User: The target is a lipid/polyisoprenoid-binding YceI-like domain-containing protein from Pontibacter: MKQKLHPIYLLLLSLLILQNNQAEAQINRTPYTGSNRVLVALEGTESRYEFMSDQMLVRYNRENQQLECILPVSTLVPLHDTIPANMANEVLFEAKYPQLFISMAAPVQEINAGNLSPETMRRTTSIRLQGITNQAVLPVSFITESRSLYFSTSFDLMLDNFQASLPVAYLPLLTGRIFITIDRARLVDLEPR

The starting design is a 63-residue minibinder: MTELERAIAVFRKHAGAEKAARFESLSPREAYELLKDEDLTDEEDRLLGRALRRGMRERRAAA

The predicted pose of the binder on its target:
Amino acid sequence: MKQKLHPIYLLLLSLLILQNNQAEAQINRTPYTGSNRVLVALEGTESRYEFMSDQMLVRYNRENQQLECILPVSTLVPLHDTIPANMANEVLFEAKYPQLFISMAAPVQEINAGNLSPETMRRTTSIRLQGITNQAVLPVSFITESRSLYFSTSFDLMLDNFQASLPVAYLPLLTGRIFITIDRARLVDLEPR
Amino acid sequence: MTELERAIAVFRKHAGAEKAARFESLSPREAYELLKDEDLTDEEDRLLGRALRRGMRERRAAA
């Protein structure tokens, strides 16, 4: 009966190691950064209507290797006094859909601070707007500065491709094309590996 | 009930049955002029806007 204790200790040690590994995997999301600027332009039939927010939230999710962005629509303000202050909220139906989501594929080995060189890479991106999600392949550039990772992208989308809407009041004025520019949005530094 | 049928029902409520018979052929300017003085809820506005844009897209594809 003496040899039964050794296999039990090996099993218990293996379970402890497995628990430790799973606890480390569950701490795989960076905190959000919260002072990220985004430019949103609504294409009109005669002009462009430009808005800016400096409150986009950004984090990295190691579990699915996604760069996750949340834009509170109510934080968009017009860049020119001639633009109605509530236009972006009305066009994006902020009352029902208060947030725009952008999620970009970014394998961790490509965004580690020690290995990243500044270059533009095409990345599968999921965009949720007016509660509807579509995918696109977008150019994204990364820059590492002072232990922080930054990224930039610029793209357009058509509301028709999202099966999304314009309010009736804006049907004569707007084409349904939206331009989005993110310049130097910041991630919390990823731990070195 | 289809999205188009719902949109026509909402438009009829606001603009009347005679104009609702022309719903699928309305231009963006015509739709705006017929609805600009109406109190649309956000849901009604979204439904009408989407249906009108879809109709315009389908007419362009047919031309």

What does the site look like?

Reply: All structures and binding outcomes here are computational estimates, and none has been measured. The target offers a largely hydrophobic stretch from Leu166 to Pro172, along with Phe93, Tyr97 and the polar Asp160 and Ser165. The binder meets it with helices 3 and 4. Each mutant is built on and compared with the baseline, the best design so far.

User: Tell me if A15V, P28G, R29Q and E58A together compromise predicted binding.

Reply: They don't; they greatly strengthen it in the prediction, and this becomes the baseline. In helix 3, Gly28 only grazes target Leu171, where proline packed, while Gln29 settles against target Pro172, which arginine merely brushed. Binder positions 15 and 58 make no lasting contact before or after. No single replacement can take the credit here.

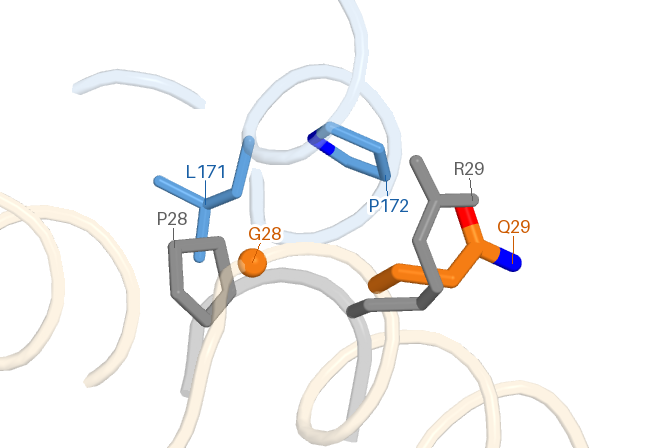
P28G and R29Q beside target Leu171 and Pro172, with old side chains gray, new ones orange and target residues blue. Each close-up shows one of several predicted models, with close polar atoms joined by dashes; the text follows the consensus of the predictions, so the two can differ.

User: Indicate whether R53L raises, lowers or preserves binding.

Reply: It raises predicted binding and is carried forward. In helix 4, Arg53 forms a salt bridge with target Asp160 and a hydrogen bond to the Thr175 backbone. Leucine trades these for packing against target Leu159, Asp160 and Leu166, while binder Arg50 and Arg57 gain contacts. The added packing may outweigh the lost polar bonds.

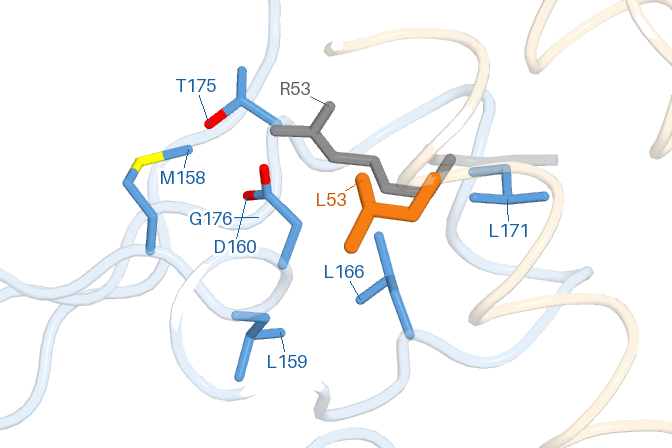
R53L among target Leu159, Asp160, Leu166 and Thr175.

User: Classify binding with R46Q as increased, decreased or unchanged.

Reply: Essentially unchanged in the prediction, so the baseline stays. Glutamine keeps this helix 4 position's contact with target Phe93 and its backbone hydrogen bond to Ser165. It also removes a positive charge near target Lys96, apparently for little net benefit.

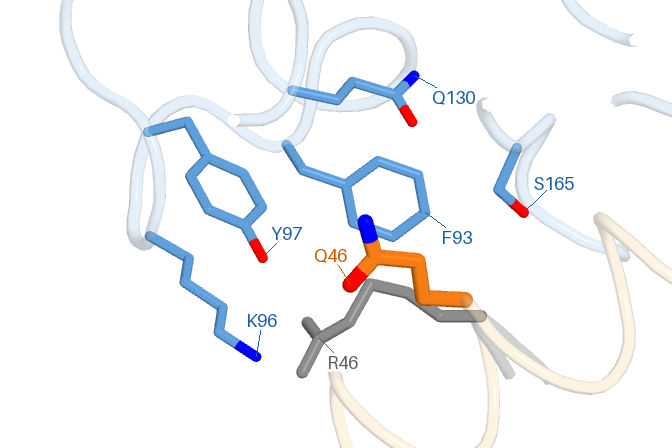
R46Q near target Phe93, Lys96 and Ser165.

User: In terms of binding, is D45I an improvement or a regression?

Reply: A large predicted regression. Binder Asp45, in helix 4, rests against target Pro167 and hydrogen-bonds to the Val168 backbone. Isoleucine touches Pro167 and Phe93, but its side chain cannot accept a hydrogen bond, which probably explains the loss.

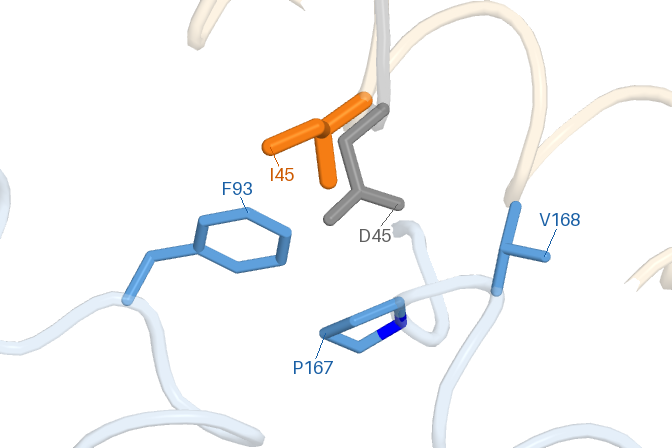
D45I beside target Phe93, Pro167 and Val168.

User: Does Q29E strengthen or weaken the complex?

Reply: Neither, as modelled, and Gln29 stays. Glutamate only skims target Pro172, where glutamine packs, suggesting that this contact contributes little.

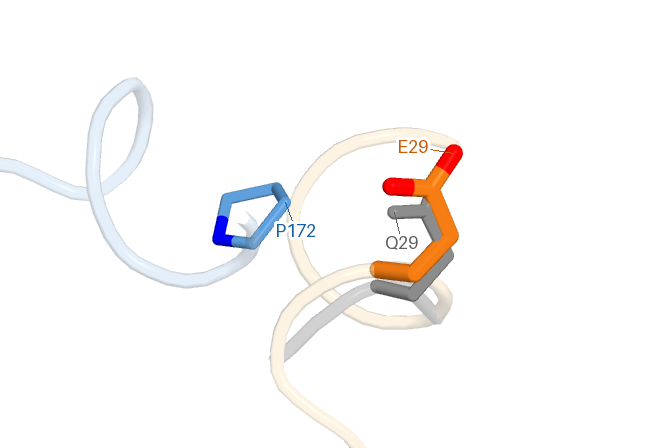
Q29E next to target Pro172.

User: Tell me if G28A, L53R and M56I compromise binding.

Reply: Yes, predicted binding is compromised. Ala28 leans on target Leu171, Ile56 loses methionine's faint touch there, and Arg53 regains its bonds to target Asp160 and Thr175 but leaves Leu159. Undoing the favorable R53L plausibly contributes, though the effects are not separated.

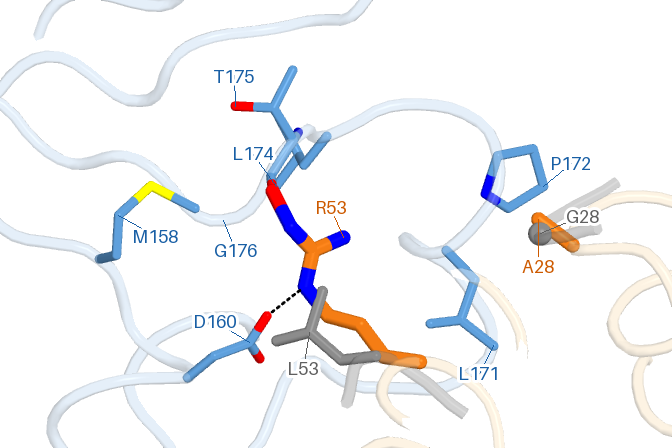
L53R and G28A with target Asp160, Leu171 and Thr175.

User: Indicate whether E43W, G49F and L53N raise, lower or preserve binding.

Reply: They sharply lower predicted binding, and no reliable bound arrangement emerges. In the baseline, Glu43 pairs with target Lys96, Leu53 packs against target Leu159 and Leu166, and Gly49 lies close to target Ser165, Leu166, Val168 and Leu171. A ring may not fit in that glycine's place, but any of these replacements could be responsible.

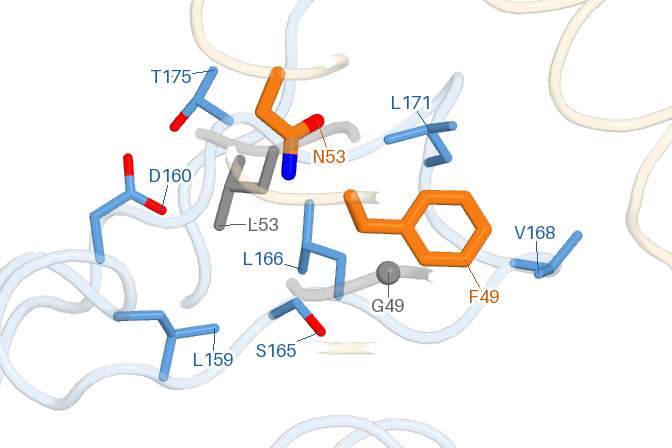
L53N and G49F with target Leu159, Leu166, Val168 and Leu171.

User: Is the Q29W, R46L, G49W and R50S mutant an improvement or a regression?

Reply: A large regression in computed binding, with a placement too uncertain to read new contacts. Binder Gly49 again becomes bulky, and Arg50, which lies along target Gln163 to Ser165, is shortened. Crowding at position 49 is plausible but unproven.

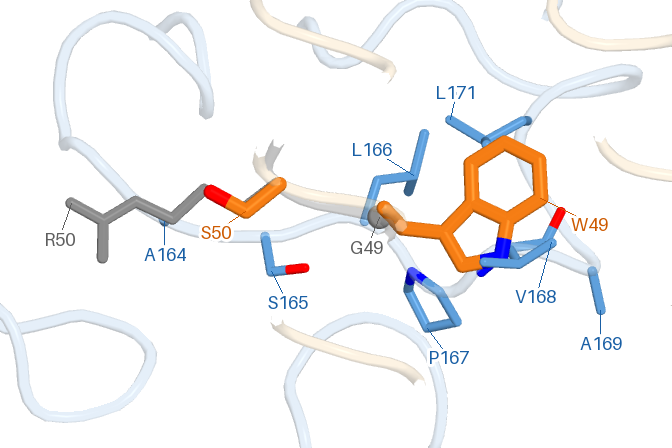
R50S and G49W, laid onto the baseline's pose, near target Ser165, Leu166 and Val168.

User: Do G28V, E43W, R46K and L53M strengthen or weaken the complex?

Reply: They weaken the modelled complex greatly. Trp43 loses the salt bridge to target Lys96, and binder Arg50 loses its backbone hydrogen bond to Ser165. Binder Val28, Lys46 and Met53 all pack against the target, so added contact does not guarantee a better design.

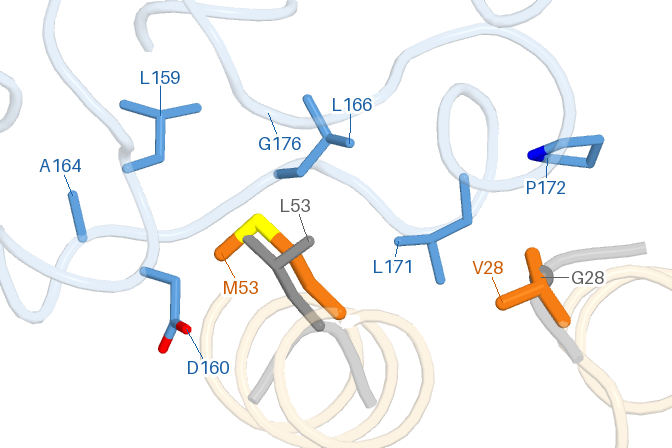
L53M and G28V with target Leu159, Leu166, Leu171 and Pro172.

User: Tell me if A31E, L48K and G49P compromise binding.

Reply: Yes, severely in the prediction, which finds no dependable docking. All three original residues lightly touch target Val168. Charges probably suit this hydrophobic patch poorly, and proline may distort helix 4.

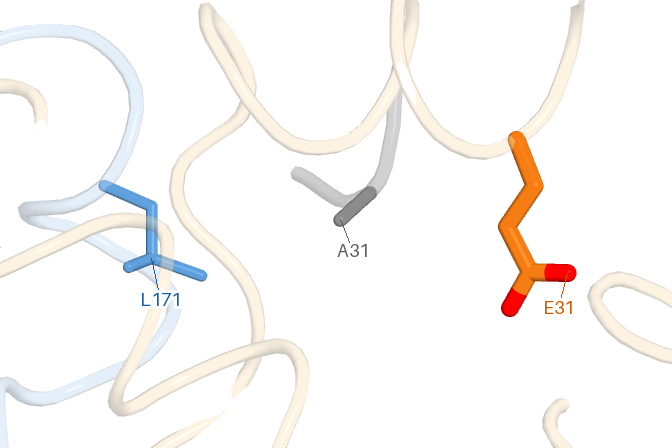
A31E, laid onto the baseline's pose, beside target Leu171.

User: Indicate whether T2S raises, lowers or preserves binding.

Reply: It preserves predicted binding, and the baseline stays. Neither side chain at this binder loop position holds a contact with the target.

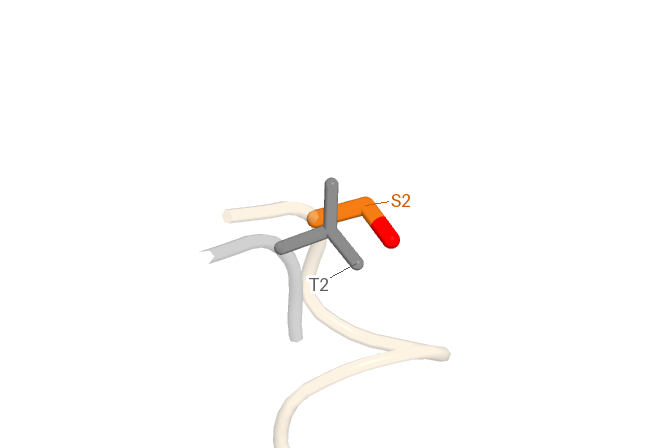
T2S, with no target residue close enough to draw.

User: Classify the effect of G28P on binding.

Reply: Predicted binding is decreased. Proline restores packing against target Leu171, so the contacts don't explain the loss. Glycine may let helix 3 sit more comfortably, and this reversal suggests that P28G contributes to the first mutant's gain.

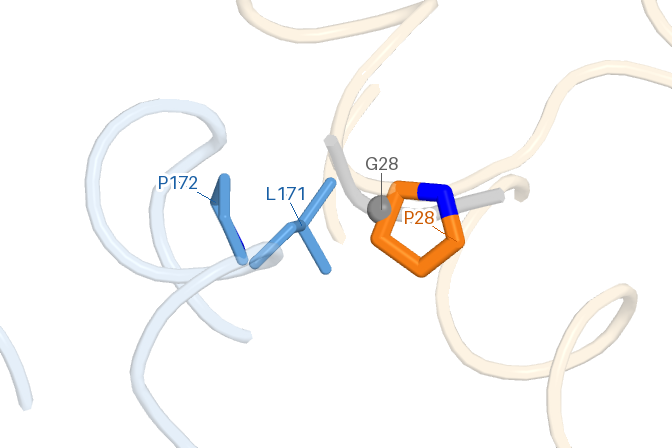
G28P beside target Leu171 and Pro172.

User: Is the L35F, D45F and M56Y mutant an improvement or a regression?

Reply: A large predicted regression, without a trustworthy bound structure. Phe45 cannot make aspartate's hydrogen bond to target Val168. Rings replacing binder Leu35, against Val168, and Met56, near target Leu171, may also crowd the interface.

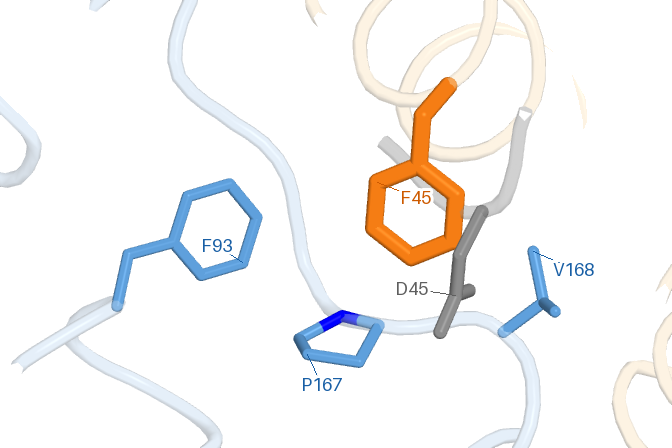
D45F with target Phe93, Pro167 and Val168.

User: Do Q29Y, D45L and R46P strengthen or weaken the complex?

Reply: They are expected to weaken it greatly. Each new side chain only grazes the target. The hydrogen bonds from binder positions 45, 46 and 50 disappear, and binder Leu52 leaves target Leu171. Proline may disturb helix 4, compounding the loss of Asp45.

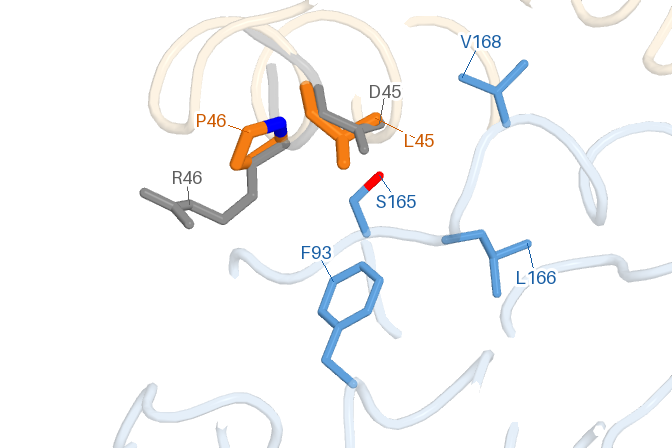
D45L and R46P near target Phe93, Ser165 and Val168, with the old binder laid onto the new pose.

User: Tell me if G28P, L40M and D45F compromise binding.

Reply: Yes, computed binding falls steeply. Phe45 lies against target Phe93, Pro167 and Val168 but gives up the hydrogen bond. Met40, in a binder loop, brushes Val168 as leucine does, and Pro28, back on target Leu171, is unfavorable even alone. Hydrophobic contact again seems a poor substitute for Asp45's bond.

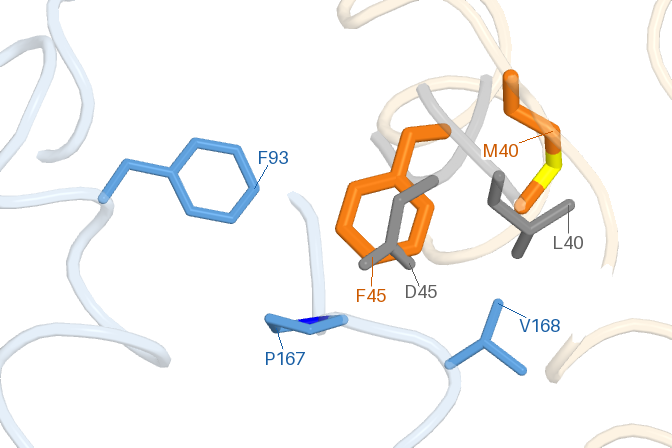
D45F and L40M near target Phe93, Pro167 and Val168.

User: Indicate whether G28A, L53R and R54K raise, lower or preserve binding.

Reply: They lower predicted binding. Ala28 meets target Leu171 and Pro172, Arg53 recovers its polar bonds, and Lys54 loses arginine's light touch on target Asp160 and Gln163. Binder Arg50 and Arg57 shed contacts, as in the earlier mutant with G28A and L53R, which casts suspicion on that shared pair.

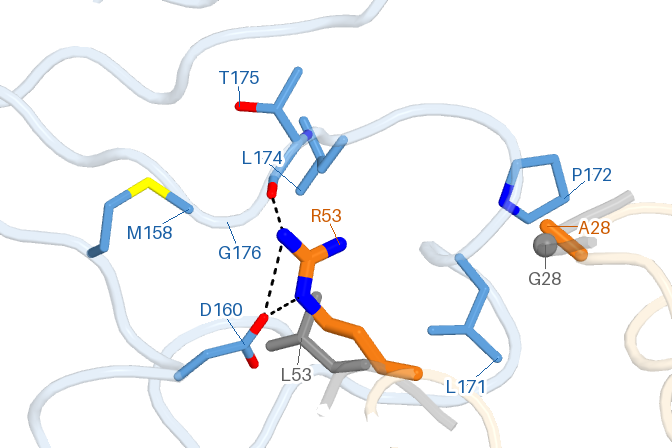
L53R and G28A among target Asp160, Leu171, Pro172 and Thr175.

User: Classify the combined effect of R46M, L53R and G55A.

Reply: Predicted binding is increased, and this becomes the baseline. Met46 nestles among target Phe93, Tyr97, Gln130 and Ser165, with no charge to repel Lys96. Arg53 bonds to target Asp160 and Thr175 again. Ala55 makes no lasting contact but may stabilize helix 4. Since leucine beats arginine at position 53 in isolation, the gain probably depends on R46M, G55A or both.

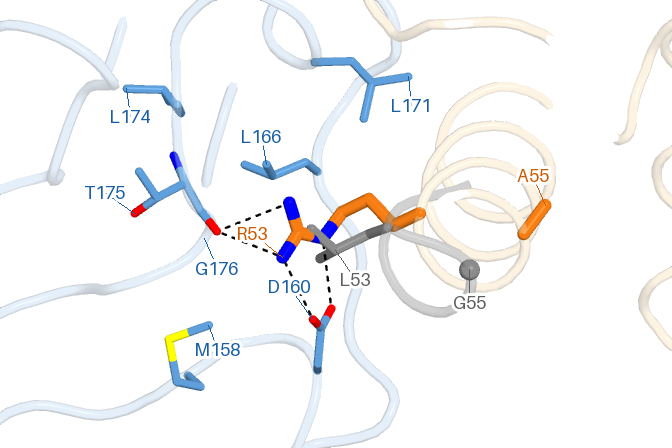
L53R and G55A with target Asp160, Leu166, Leu171 and Thr175.

User: Is the D45L, R50S and R53L mutant an improvement or a regression over that baseline?

Reply: A large regression in predicted binding. Ser50 still hydrogen-bonds to the target, and Leu53 packs broadly around target Leu159 and Leu166. Leu45, however, loses the bond to the target's Val168 backbone, the likeliest cause given D45I.

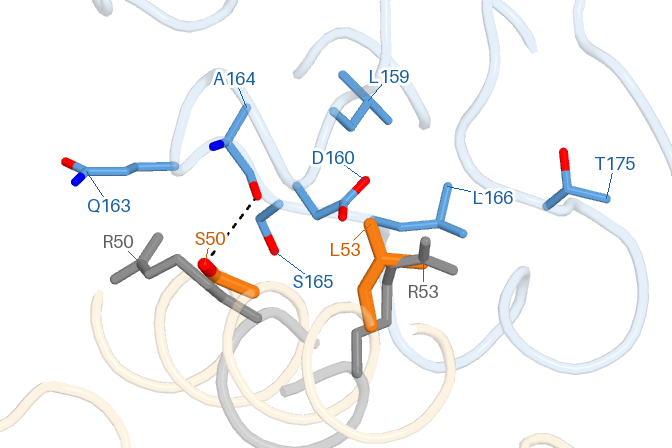
R53L and R50S with target Leu159, Asp160, Ala164 and Ser165.

User: Which design is best overall?

Reply: The one carrying A15V, P28G, R29Q, R46M, G55A and E58A, with position 53 back at arginine. Its interface is confidently modelled, and it is predicted to bind far better than the start: MTELERAIAVFRKHVGAEKAARFESLSGQEAYELLKDEDLTDEEDMLLGRALRRAMRARRAAA

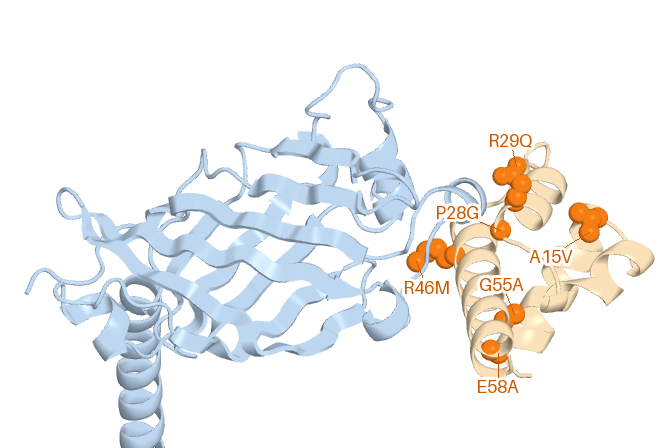
The final complex, with the target pale blue, the binder pale orange and side chains that differ from the start as orange spheres.

User: What does this target want from a binder?

Reply: The predictions most clearly favor Asp45, hydrogen-bonded to the target's Val168 backbone. Every mutant with a hydrophobic residue there fares far worse. Around it, binder Tyr32, Leu35 and Leu52 cover the target's hydrophobic stretch, while binder Glu43, Arg50 and Arg57 make polar contacts with target Lys96, Ser165 and Asp160, respectively. None of these supporting positions is tested alone.

The predictions also favor glycine at binder position 28. Position 53 can use leucine's packing or, alongside Met46 and Ala55, arginine's salt bridge. In that combination, the flexible, uncharged Met46 lies against the target's Phe93 and Tyr97.

Besides losing Asp45 or Gly28, the changes to avoid appear to be bulk at binder position 49, proline within helix 4 and new charges at positions 31 and 48, though those warnings rest only on combined replacements.